Designing a nanobody against a Bys1 family protein

The target is a Bys1 family protein from Paracoccidioides brasiliensis.

Target sequence: MRFSPLLLGALAALTPAAQAVGNAIVINKCTFPAFLNSVGSQIGPEKYLAPNGGRYSEPFRRDPQSGGIALKITRESGGLVKGAPQTIYAYNLNNNLIWYDLSNVFGNPFEPKALRLSPSDTRCPTIFWPNGVPPAGSQTRNCQPNSDVILTLCA

Starting nanobody, numbered sequentially along the chain: QVQLVESGGGLVQAGGSLRLSCAASGRDFRHYVIGWFRQAPGKEREFVAAISLLFGSTYYADSVKGRFTISRDNAKNTVYLQMNSLKPEDTAVYYCAAGLLGGIIISRPESYDYWGQGTQVTVSS

Structure prediction before any mutation:
Amino acid sequence: MRFSPLLLGALAALTPAAQAVGNAIVINKCTFPAFLNSVGSQIGPEKYLAPNGGRYSEPFRRDPQSGGIALKITRESGGLVKGAPQTIYAYNLNNNLIWYDLSNVFGNPFEPKALRLSPSDTRCPTIFWPNGVPPAGSQTRNCQPNSDVILTLCA
Amino acid sequence: QVQLVESGGGLVQAGGSLRLSCAASGRDFRHYVIGWFRQAPGKEREFVAAISLLFGSTYYADSVKGRFTISRDNAKNTVYLQMNSLKPEDTAVYYCAAGLLGGIIISRPESYDYWGQGTQVTVSS
């Protein structure tokens, strides 16, 4: 008597694949330090960006309570609380896109140094400020969400 | 400094429509979330709708979804609240407010930095 082994086709419950997302990255190429807070509905802890290559990275995240994430960057520790001049890298992960923008408030902390906000996907637009000063009008751009979007200070 | 001026309130029959406007001025206005809040007599100020001026994302209270639409005209620095299928319970003073992206909690009035003076909406049965 031959018993054929029954192939039990296990119906694996397919967990939805996590949507792959890139990272928001800030690289400090300045010869002076910078300080970063990641701000959504909560203010994240201050991060030190060492001169000459200090970096910060976070995966793109949603915060539906805040309408987006602002990486607020100053040239002095505690600058966010003191109202020091800020460069702001804002992003919004929405509708299978990553939206990004660059702005300054309370002054131009990196003037006259260049700022570059570049996706790793080279098909997507770069925002480049050759003197660290925003041009007139909106700079908001988008890219596919798997791209990193990298801000270089003193580019 | 952001300054906000509401307009477009008034008296309307139930089932009717109104369009509110919030005209904003300020040097760095584009980085604000603009929210509409309302306050009926004897009640707390409640969230109605908001729009991110930077990203165009919209947010609605459950009580107004499908009836109200928030939109923007960035060229005019103006945010609109189109209110359709109005009910007597929509009667309130409507305020627009502005708060900076990254630090705001959209549904929380205390997280907004600038407020208009309000416009009355009255919905009669």
């Amino acid at each position: 008597m031959r018993f054929s082994p029954l192939l039990l086709g296990a119906l694996a419950a397919l967990t939805p694949a996590a949507q792959a997302v890139g990272n928001a990255i800030v690289i400090n190429k300045c010869t002076f330090p910078a300080f970063l807070n990641s701000v959504g509905s909560q203010i994240g802890p201050e991060k030190y960006l060492a001169p000459n290559g200090g970096r910060y990275s976070e995966p793109f995240r949603r915060d539906p309570q805040s309408g987006g994430i602002a990486l607020k960057i100053t040239r002095e520790s505690g600058g966010l609380v003191k109202g020091a001049p800020q460069t702001i890298y804002a992003y919004n992960l929405n509708n299978n896109l990553i939206w990004y923008d660059l702005s300054n408030v309370f002054g131009n902390p990196f003037e006259p140094k260049a700022l570059r906000l570049s996706p790793s996907d080279t098909r997507c637009p770069t925002i480049f400020w050759p003197n660290g000063v925003p041009p007139a009008g909106s700079q908001t751009r988008n890219c596919q969400p798997n791209s990193d979007v990298i801000l270089t200070l003193c580019a | 400094q952001v300054q906000l001026v509401e307009s477009g309130g008034g008296l309307v029959q139930a089932g009717g429509s109104l369009r509110l406007s919030c005209a904003a001025s300020g040097r760095d206005f584009r980085h604000y979330v603009i929210g509409w809040f309302r306050q009926a007599p004897g009640k707390e100020r409640e969230f109605v709708a908001a729009i991110s001026l930077l990203f165009g994302s919209t947010y609605y209270a459950d009580s107004v979804k499908g009836r109200f639409t928030i939109s923007r005209d960035n060229a005019k620095n103006t945010v609109y609240l189109q209110m359709n299928s109005l009910k007597p319970e929509d009667t309130a003073v409507y305020y627009c407010a502005a708060g900076l992206l990254g630090g705001i909690i959209i549904s929380r009035p205390e997280s907004y930095d600038y407020w208009g003076q309000g416009t009355q909406v009255t919905v009669s049965s």

All structures and binding outcomes here are computer predictions rather than laboratory measurements.

What follows from Arg30→Gln in the binder's CDR1, where the arginine only grazes target Gly137?

Result: The mutation is predicted to be neutral, and the starting design remains the current lead. Gln30 finds no lasting partner, and the arginine probably had little to lose in this setting.

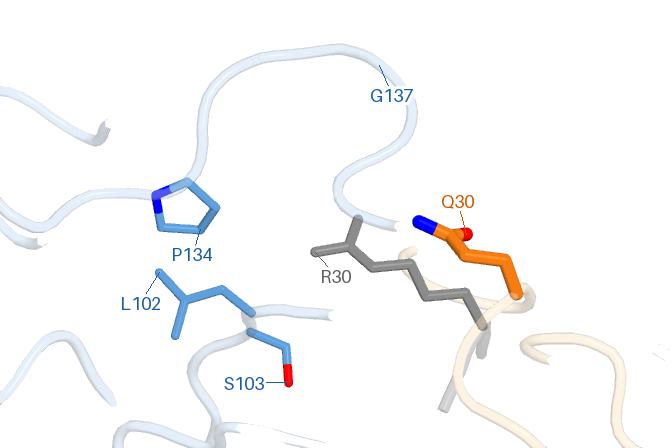
Arg30→Gln near target Ser103 and Gly137, with the old side chain gray, the new one orange and target residues blue. Throughout, dashed lines are the polar contacts of just the one model drawn; some don't hold up in repeat predictions, and the text doesn't count them.

How does the binder respond to Ser57→Arg/Leu101→Ser? Ser57 in CDR2 brushes target Asn92 and Asn94, while Leu101 in CDR3 rests on the target's Gly67–Gly68 loop.

Result: The pair is computed to be strongly unfavorable, and the binder cannot be reliably placed on the target. Serine may leave the glycines uncovered, or arginine may crowd the asparagines.

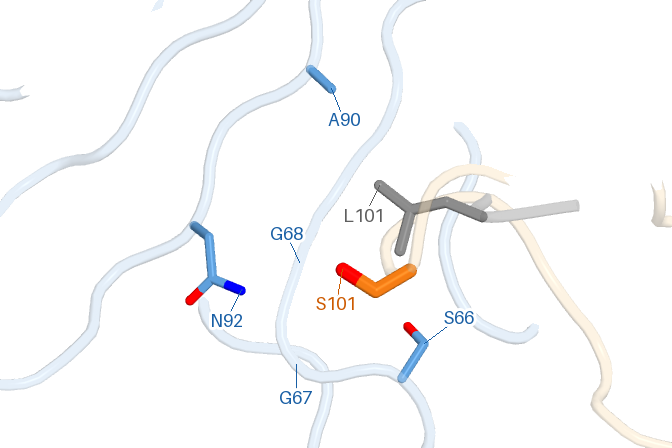
Leu101→Ser beside target Gly67, Gly68 and Ala90.

What about Ser52→Gly/Leu101→Ser? Binder Ser52 in CDR2 lightly touches target Gly67, part of the loop that binder Leu101 covers.

Result: This variant is predicted to be highly deleterious, with no dependable binding mode. Its shared mutation with the previous variant casts suspicion on Ser101, although glycine could also loosen CDR2.

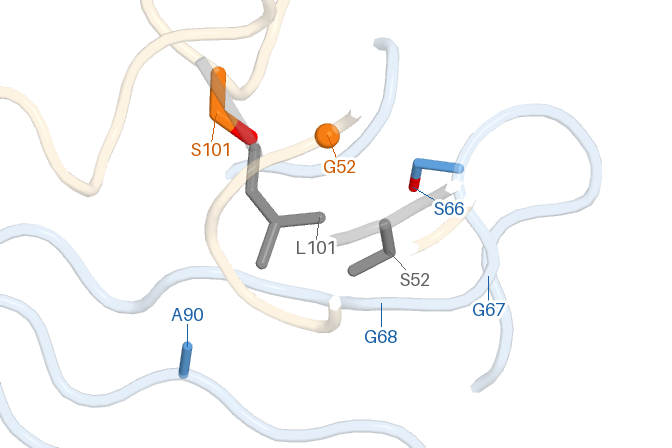
Ser52→Gly/Leu101→Ser by target Ser66, Gly67 and Gly68.

What does Val33→Ala/Phe55→Ile do? Binder Val33 in CDR1 skims target Ser66, and binder Phe55 in CDR2 lies against target Ala90, Tyr91, Asn92, Trp99 and Thr140.

Result: The change is computed to be very unfavorable and yields no trustworthy complex. Isoleucine probably cannot cover the strand surface as a flat ring does, though Ala33 may contribute.

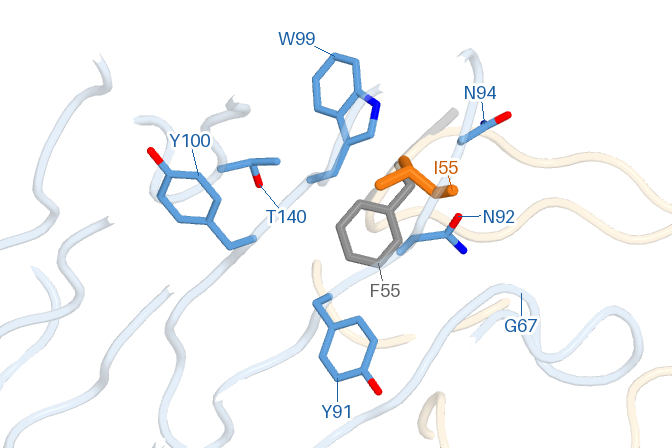
Phe55→Ile among target Tyr91, Asn92, Trp99 and Thr140.

How does Ser52→Ile/Ile106→Leu compare? Binder Ser52 just reaches target Gly67. Binder Ile106 in CDR3 sits against target Gln65 and Ser66, with a backbone-to-backbone hydrogen bond to Gln65.

Result: The pair is predicted to be beneficial and becomes the current lead. Ile52 settles onto Gly67, and Leu106 keeps the old contacts. Elsewhere, binder Arg30 gains a salt bridge to target Asp101 and binder Leu54 a backbone hydrogen bond to target Thr140, while binder Leu101 comes off Gly67. Glycine leaves the target's backbone exposed, so a larger nonpolar neighbor plausibly fits well, but neither mutation is tested alone.

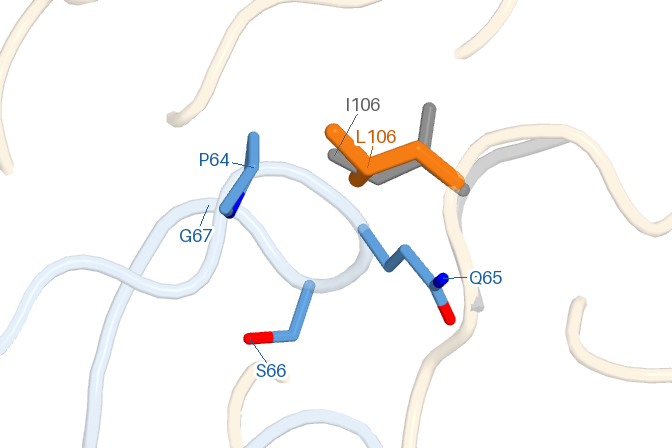
Ile106→Leu alongside target Pro64, Gln65 and Ser66.

What happens with Ile104→Asn/Leu106→Thr in CDR3? Binder Ile104 has faint contacts with target Gly40, Ser41, Gln65 and Ser66, and binder Leu106 holds Gln65 and Ser66.

Result: The variant is computed to be markedly unfavorable. Thr106 has no steady partner, Asn104 only grazes Ser41, and the binder shifts. CDR1 gains contacts with target Leu102, Ser103 and Val105, but CDR2 loses contacts with target Gly67, Asp101 and Thr140. Smaller polar side chains may fail to keep CDR3 seated.

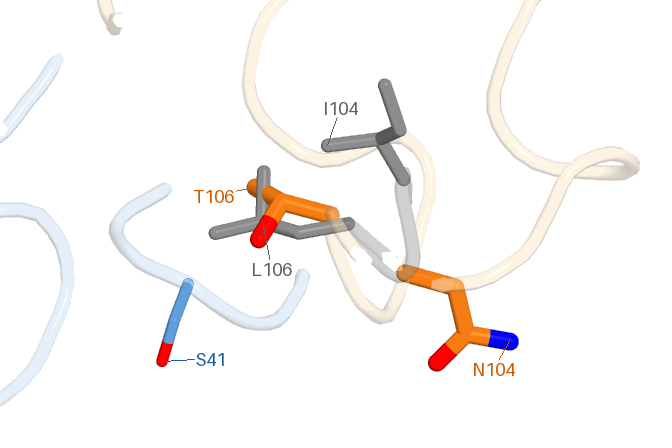
Ile104→Asn/Leu106→Thr near target Ser41, with the old binder laid onto the new pose.

What is the effect of Gly103→Arg in CDR3, where the binder's glycine forms a backbone-to-backbone hydrogen bond with target Gly40?

Result: Alone, this mutation is predicted to be severely deleterious, leaving the binder's position uncertain. The site may lack room for arginine or need a backbone shape that glycine allows. Repulsion from nearby target Lys72 is also possible.

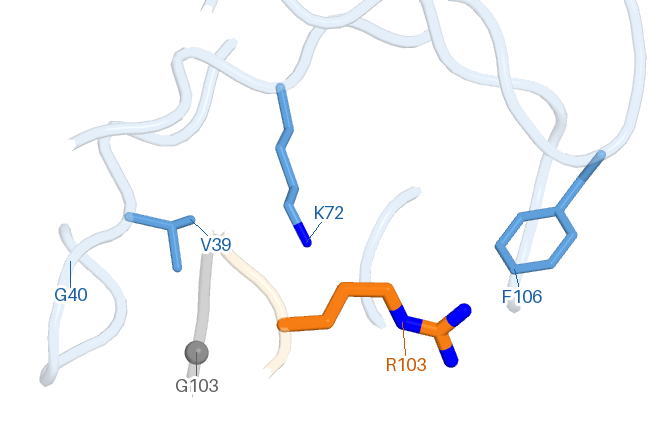
Gly103→Arg near target Val39, Gly40 and Lys72.

How does Arg30→Thr/Ile52→Leu fare? In the current lead, binder Arg30 pairs with target Asp101 and binder Ile52 leans on target Gly67.

Result: The combination is computed to be strongly unfavorable. Thr30 makes no stable contact, while Leu52 still covers Gly67. Binder Ser57 gains a hydrogen bond to target Asn92, and binder Leu54 loses its bond to target Thr140. The missing salt bridge or leucine's different branching may matter, but the contacts do not explain so large a drop.

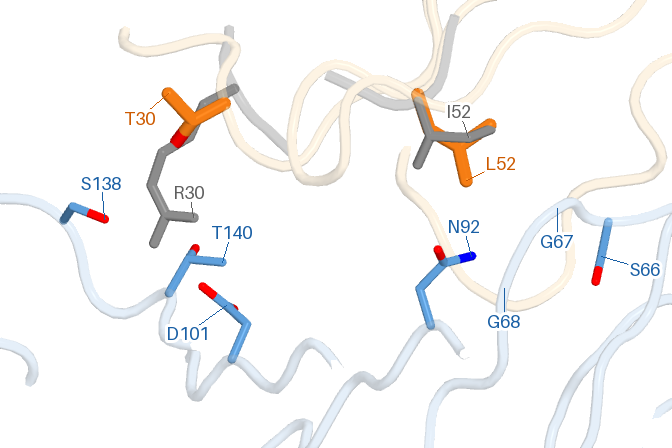
Arg30→Thr/Ile52→Leu with target Gly67, Asp101 and Thr140.

What comes of Gly102→Gln/Ile104→Lys in CDR3? The backbone of binder Gly102 hydrogen-bonds to target Lys72, and binder Ile104 loosely borders target Gly40, Ser41, Gln65 and Ser66.

Result: These mutations are predicted to be highly deleterious, and no convincing complex emerges. Glutamine may crowd a close backbone approach, and the added positive charge may sit poorly near Lys72.

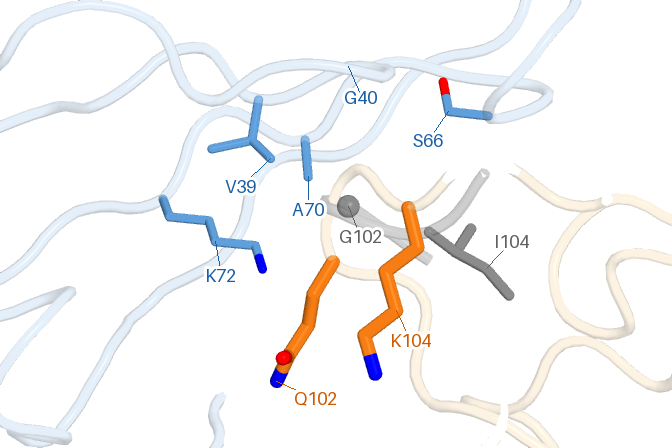
Gly102→Gln/Ile104→Lys near target Gly40, Ser66 and Lys72.

Where does Ile105→Val in CDR3 leave the binder, given that the isoleucine rests against target Ser41?

Result: It is predicted to be neutral, so the current lead stands. Val105 keeps the Ser41 contact, suggesting that the extra carbon is dispensable. Binder Leu54 loses its backbone bond to target Thr140 at no apparent cost.

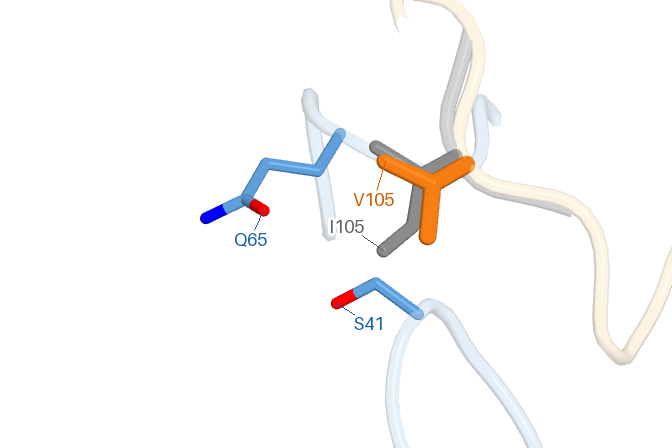
Ile105→Val beside target Ser41 and Gln65.

What does Leu54→Gln/Ile104→Leu bring? Binder Leu54 in CDR2 lies against target Asp101 and bonds through its backbone to target Thr140. Binder Ile104 lightly contacts the target's Gly40–Ser41 and Gln65–Ser66 loops.

Result: The pair is computed to be favorable and is carried forward as the current lead. Gln54 hydrogen-bonds to Asp101 and keeps the Thr140 bond, Leu104 remains peripheral, and binder Arg30 gives up its salt bridge. An amide probably suits the charged aspartate better than a hydrocarbon does, although Leu104 may share the credit.

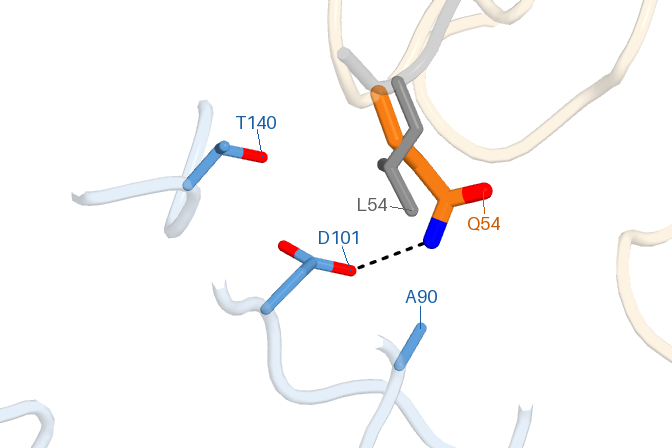
Leu54→Gln by target Ala90, Asp101 and Thr140.

How do Phe55→Tyr/Tyr59→Ile in CDR2 affect the design? Binder Phe55 nestles among target Ala90, Tyr91, Asn92, Trp99, Tyr100 and Thr140, while binder Tyr59 covers target Gly67.

Result: The variant is predicted to be severely deleterious and has no reliable placement. The enclosed site may have no space for a hydroxyl, or isoleucine may cover Gly67 less well than a ring.

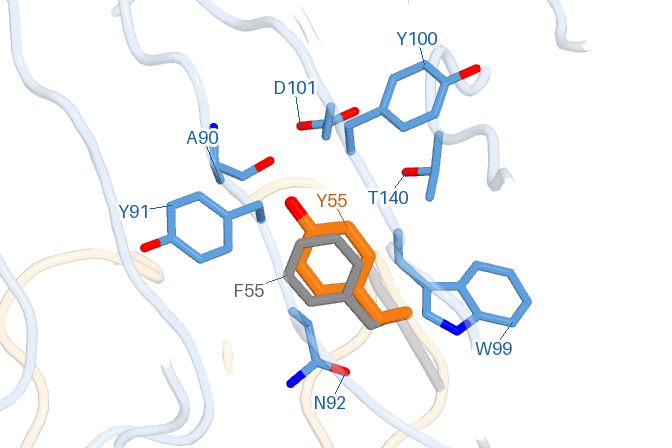
Phe55→Tyr among target Tyr91, Trp99 and Thr140, with the variant laid onto the earlier design's pose.

And Tyr59→Asp/Leu101→Val? Binder Tyr59 and Leu101 lie over target Gly67 and Gly68, respectively.

Result: This pair is computed to be very unfavorable, with the binding mode left unresolved. Both replacements are smaller and probably uncover the glycine loop, and aspartate adds a charge that is costly to bury.

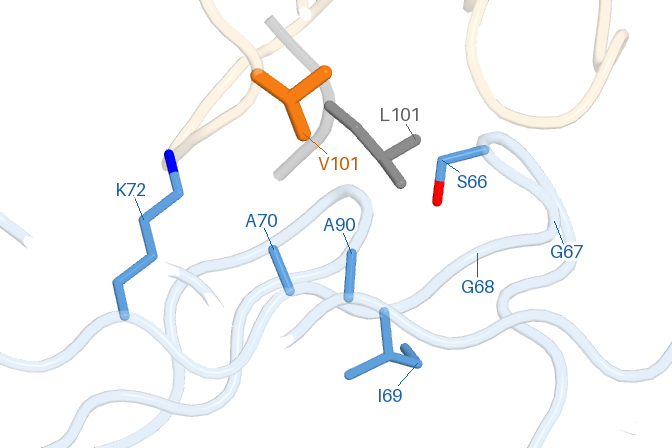
Leu101→Val next to target Gly67, Gly68 and Ala90.

What follows from Leu101→Ile/Gly103→Arg? Binder Leu101 contacts target Gly68, and binder Gly103 shares a backbone hydrogen bond with target Gly40.

Result: The change is predicted to be strongly deleterious, again without a credible complex. Arg103 alone did as much, so little can be concluded about Ile101.

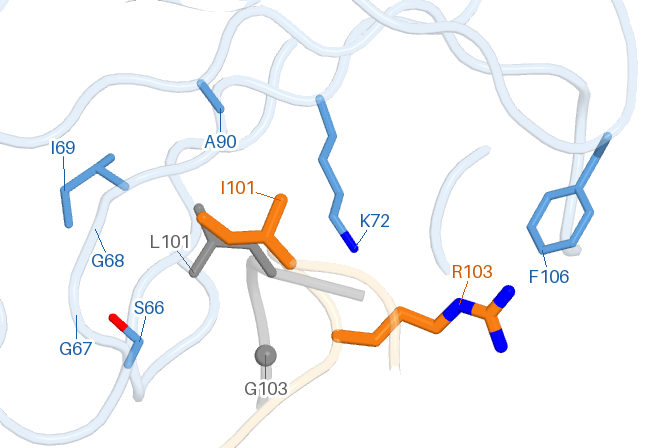
Leu101→Ile/Gly103→Arg near target Gly68, Lys72 and Phe106.

What does Leu101→Tyr do in CDR3, where the binder's leucine rests on target Gly68?

Result: The mutation is predicted to be beneficial and gives the new current lead. Tyr101 spreads across target Gly68, Ile69 and Ala90 and hydrogen-bonds to the backbones of target Ile69 and Tyr91. The ring likely fills space that leucine left open, with its hydroxyl satisfying backbone groups. This apparently outweighs the loss of the bond between binder Gly103 and target Gly40.

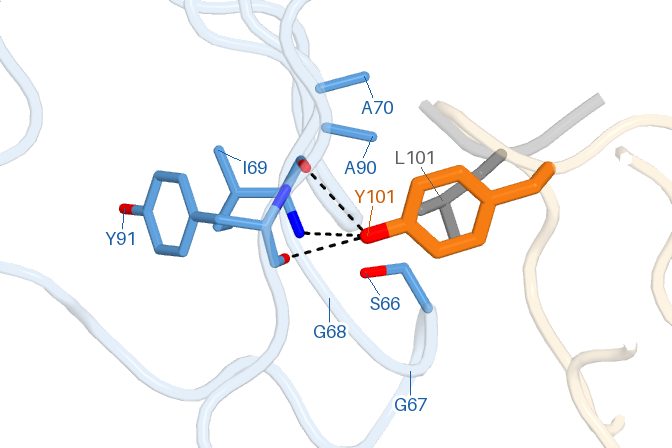
Leu101→Tyr with target Gly68, Ile69, Ala90 and Tyr91.

How does Tyr101→Ser/Leu104→Asn compare? Binder Tyr101 contacts target Gly68, Ile69, Ala90 and Tyr91, while binder Leu104 brushes target Gln65 and Ser66.

Result: The pair is computed to be highly unfavorable, and the binder cannot be positioned with confidence. Serine keeps a hydroxyl but probably lacks the reach and surface of tyrosine. Asn104 also appeared in an earlier unfavorable variant and may contribute.

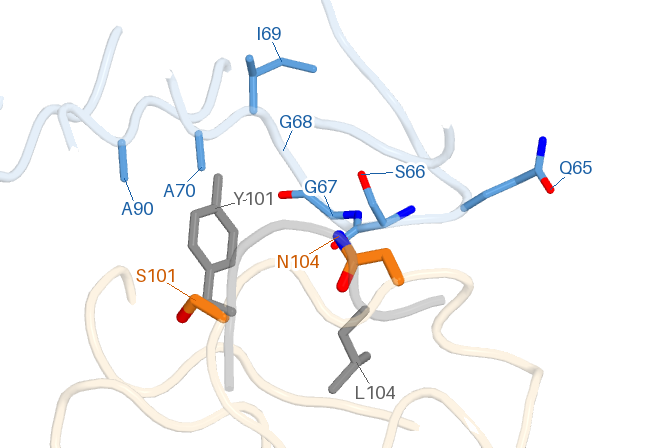
Tyr101→Ser/Leu104→Asn near target Gln65, Gly68 and Ile69, with the variant laid onto the earlier design's pose.

The best design overall carries Ser52→Ile/Leu54→Gln/Leu101→Tyr/Ile104→Leu/Ile106→Leu. It is predicted to be strongly beneficial relative to the start, with a confidently modelled interface.

Final sequence: QVQLVESGGGLVQAGGSLRLSCAASGRDFRHYVIGWFRQAPGKEREFVAAIILQFGSTYYADSVKGRFTISRDNAKNTVYLQMNSLKPEDTAVYYCAAGLYGGLILSRPESYDYWGQGTQVTVSS

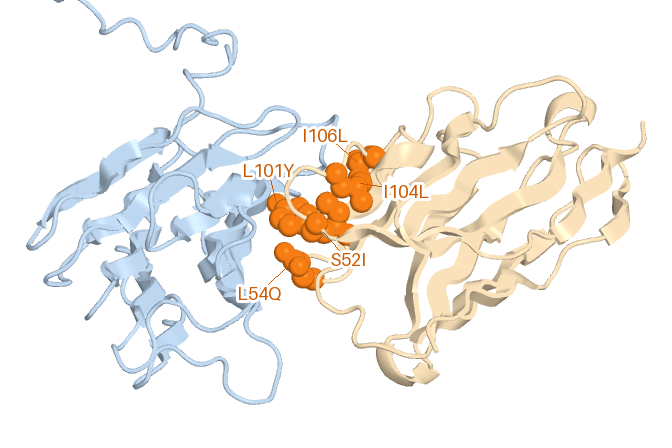
The final complex, with the target pale blue, the binder pale orange and side chains that differ from the start as orange spheres.

What does this target want from a binder? The predictions favor two aromatic anchors: binder Phe55 on the strand surface around target Tyr91 and Trp99, and binder Tyr101 reaching the backbones of target Ile69 and Tyr91. They favor sizable nonpolar or aromatic side chains over the target's Gln65–Gly68 loop, supplied by binder Ile52, Tyr59 and Leu106.

Near target Asp101, the predictions favor polar partners. Binder His31 hydrogen-bonds to it in the final model, where binder Gln54 retains only its backbone bond to target Thr140. In CDR3, the favored choices are glycine at 102, facing target Lys72, glycine at 103, leucine at 104, and isoleucine or valine at 105.

The predictions argue against arginine at binder position 103. They also disfavor small residues at 101, polar ones at 104 and 106, and replacing the rings at 55 and 59, though these lessons rest on paired mutations whose individual effects remain uncertain.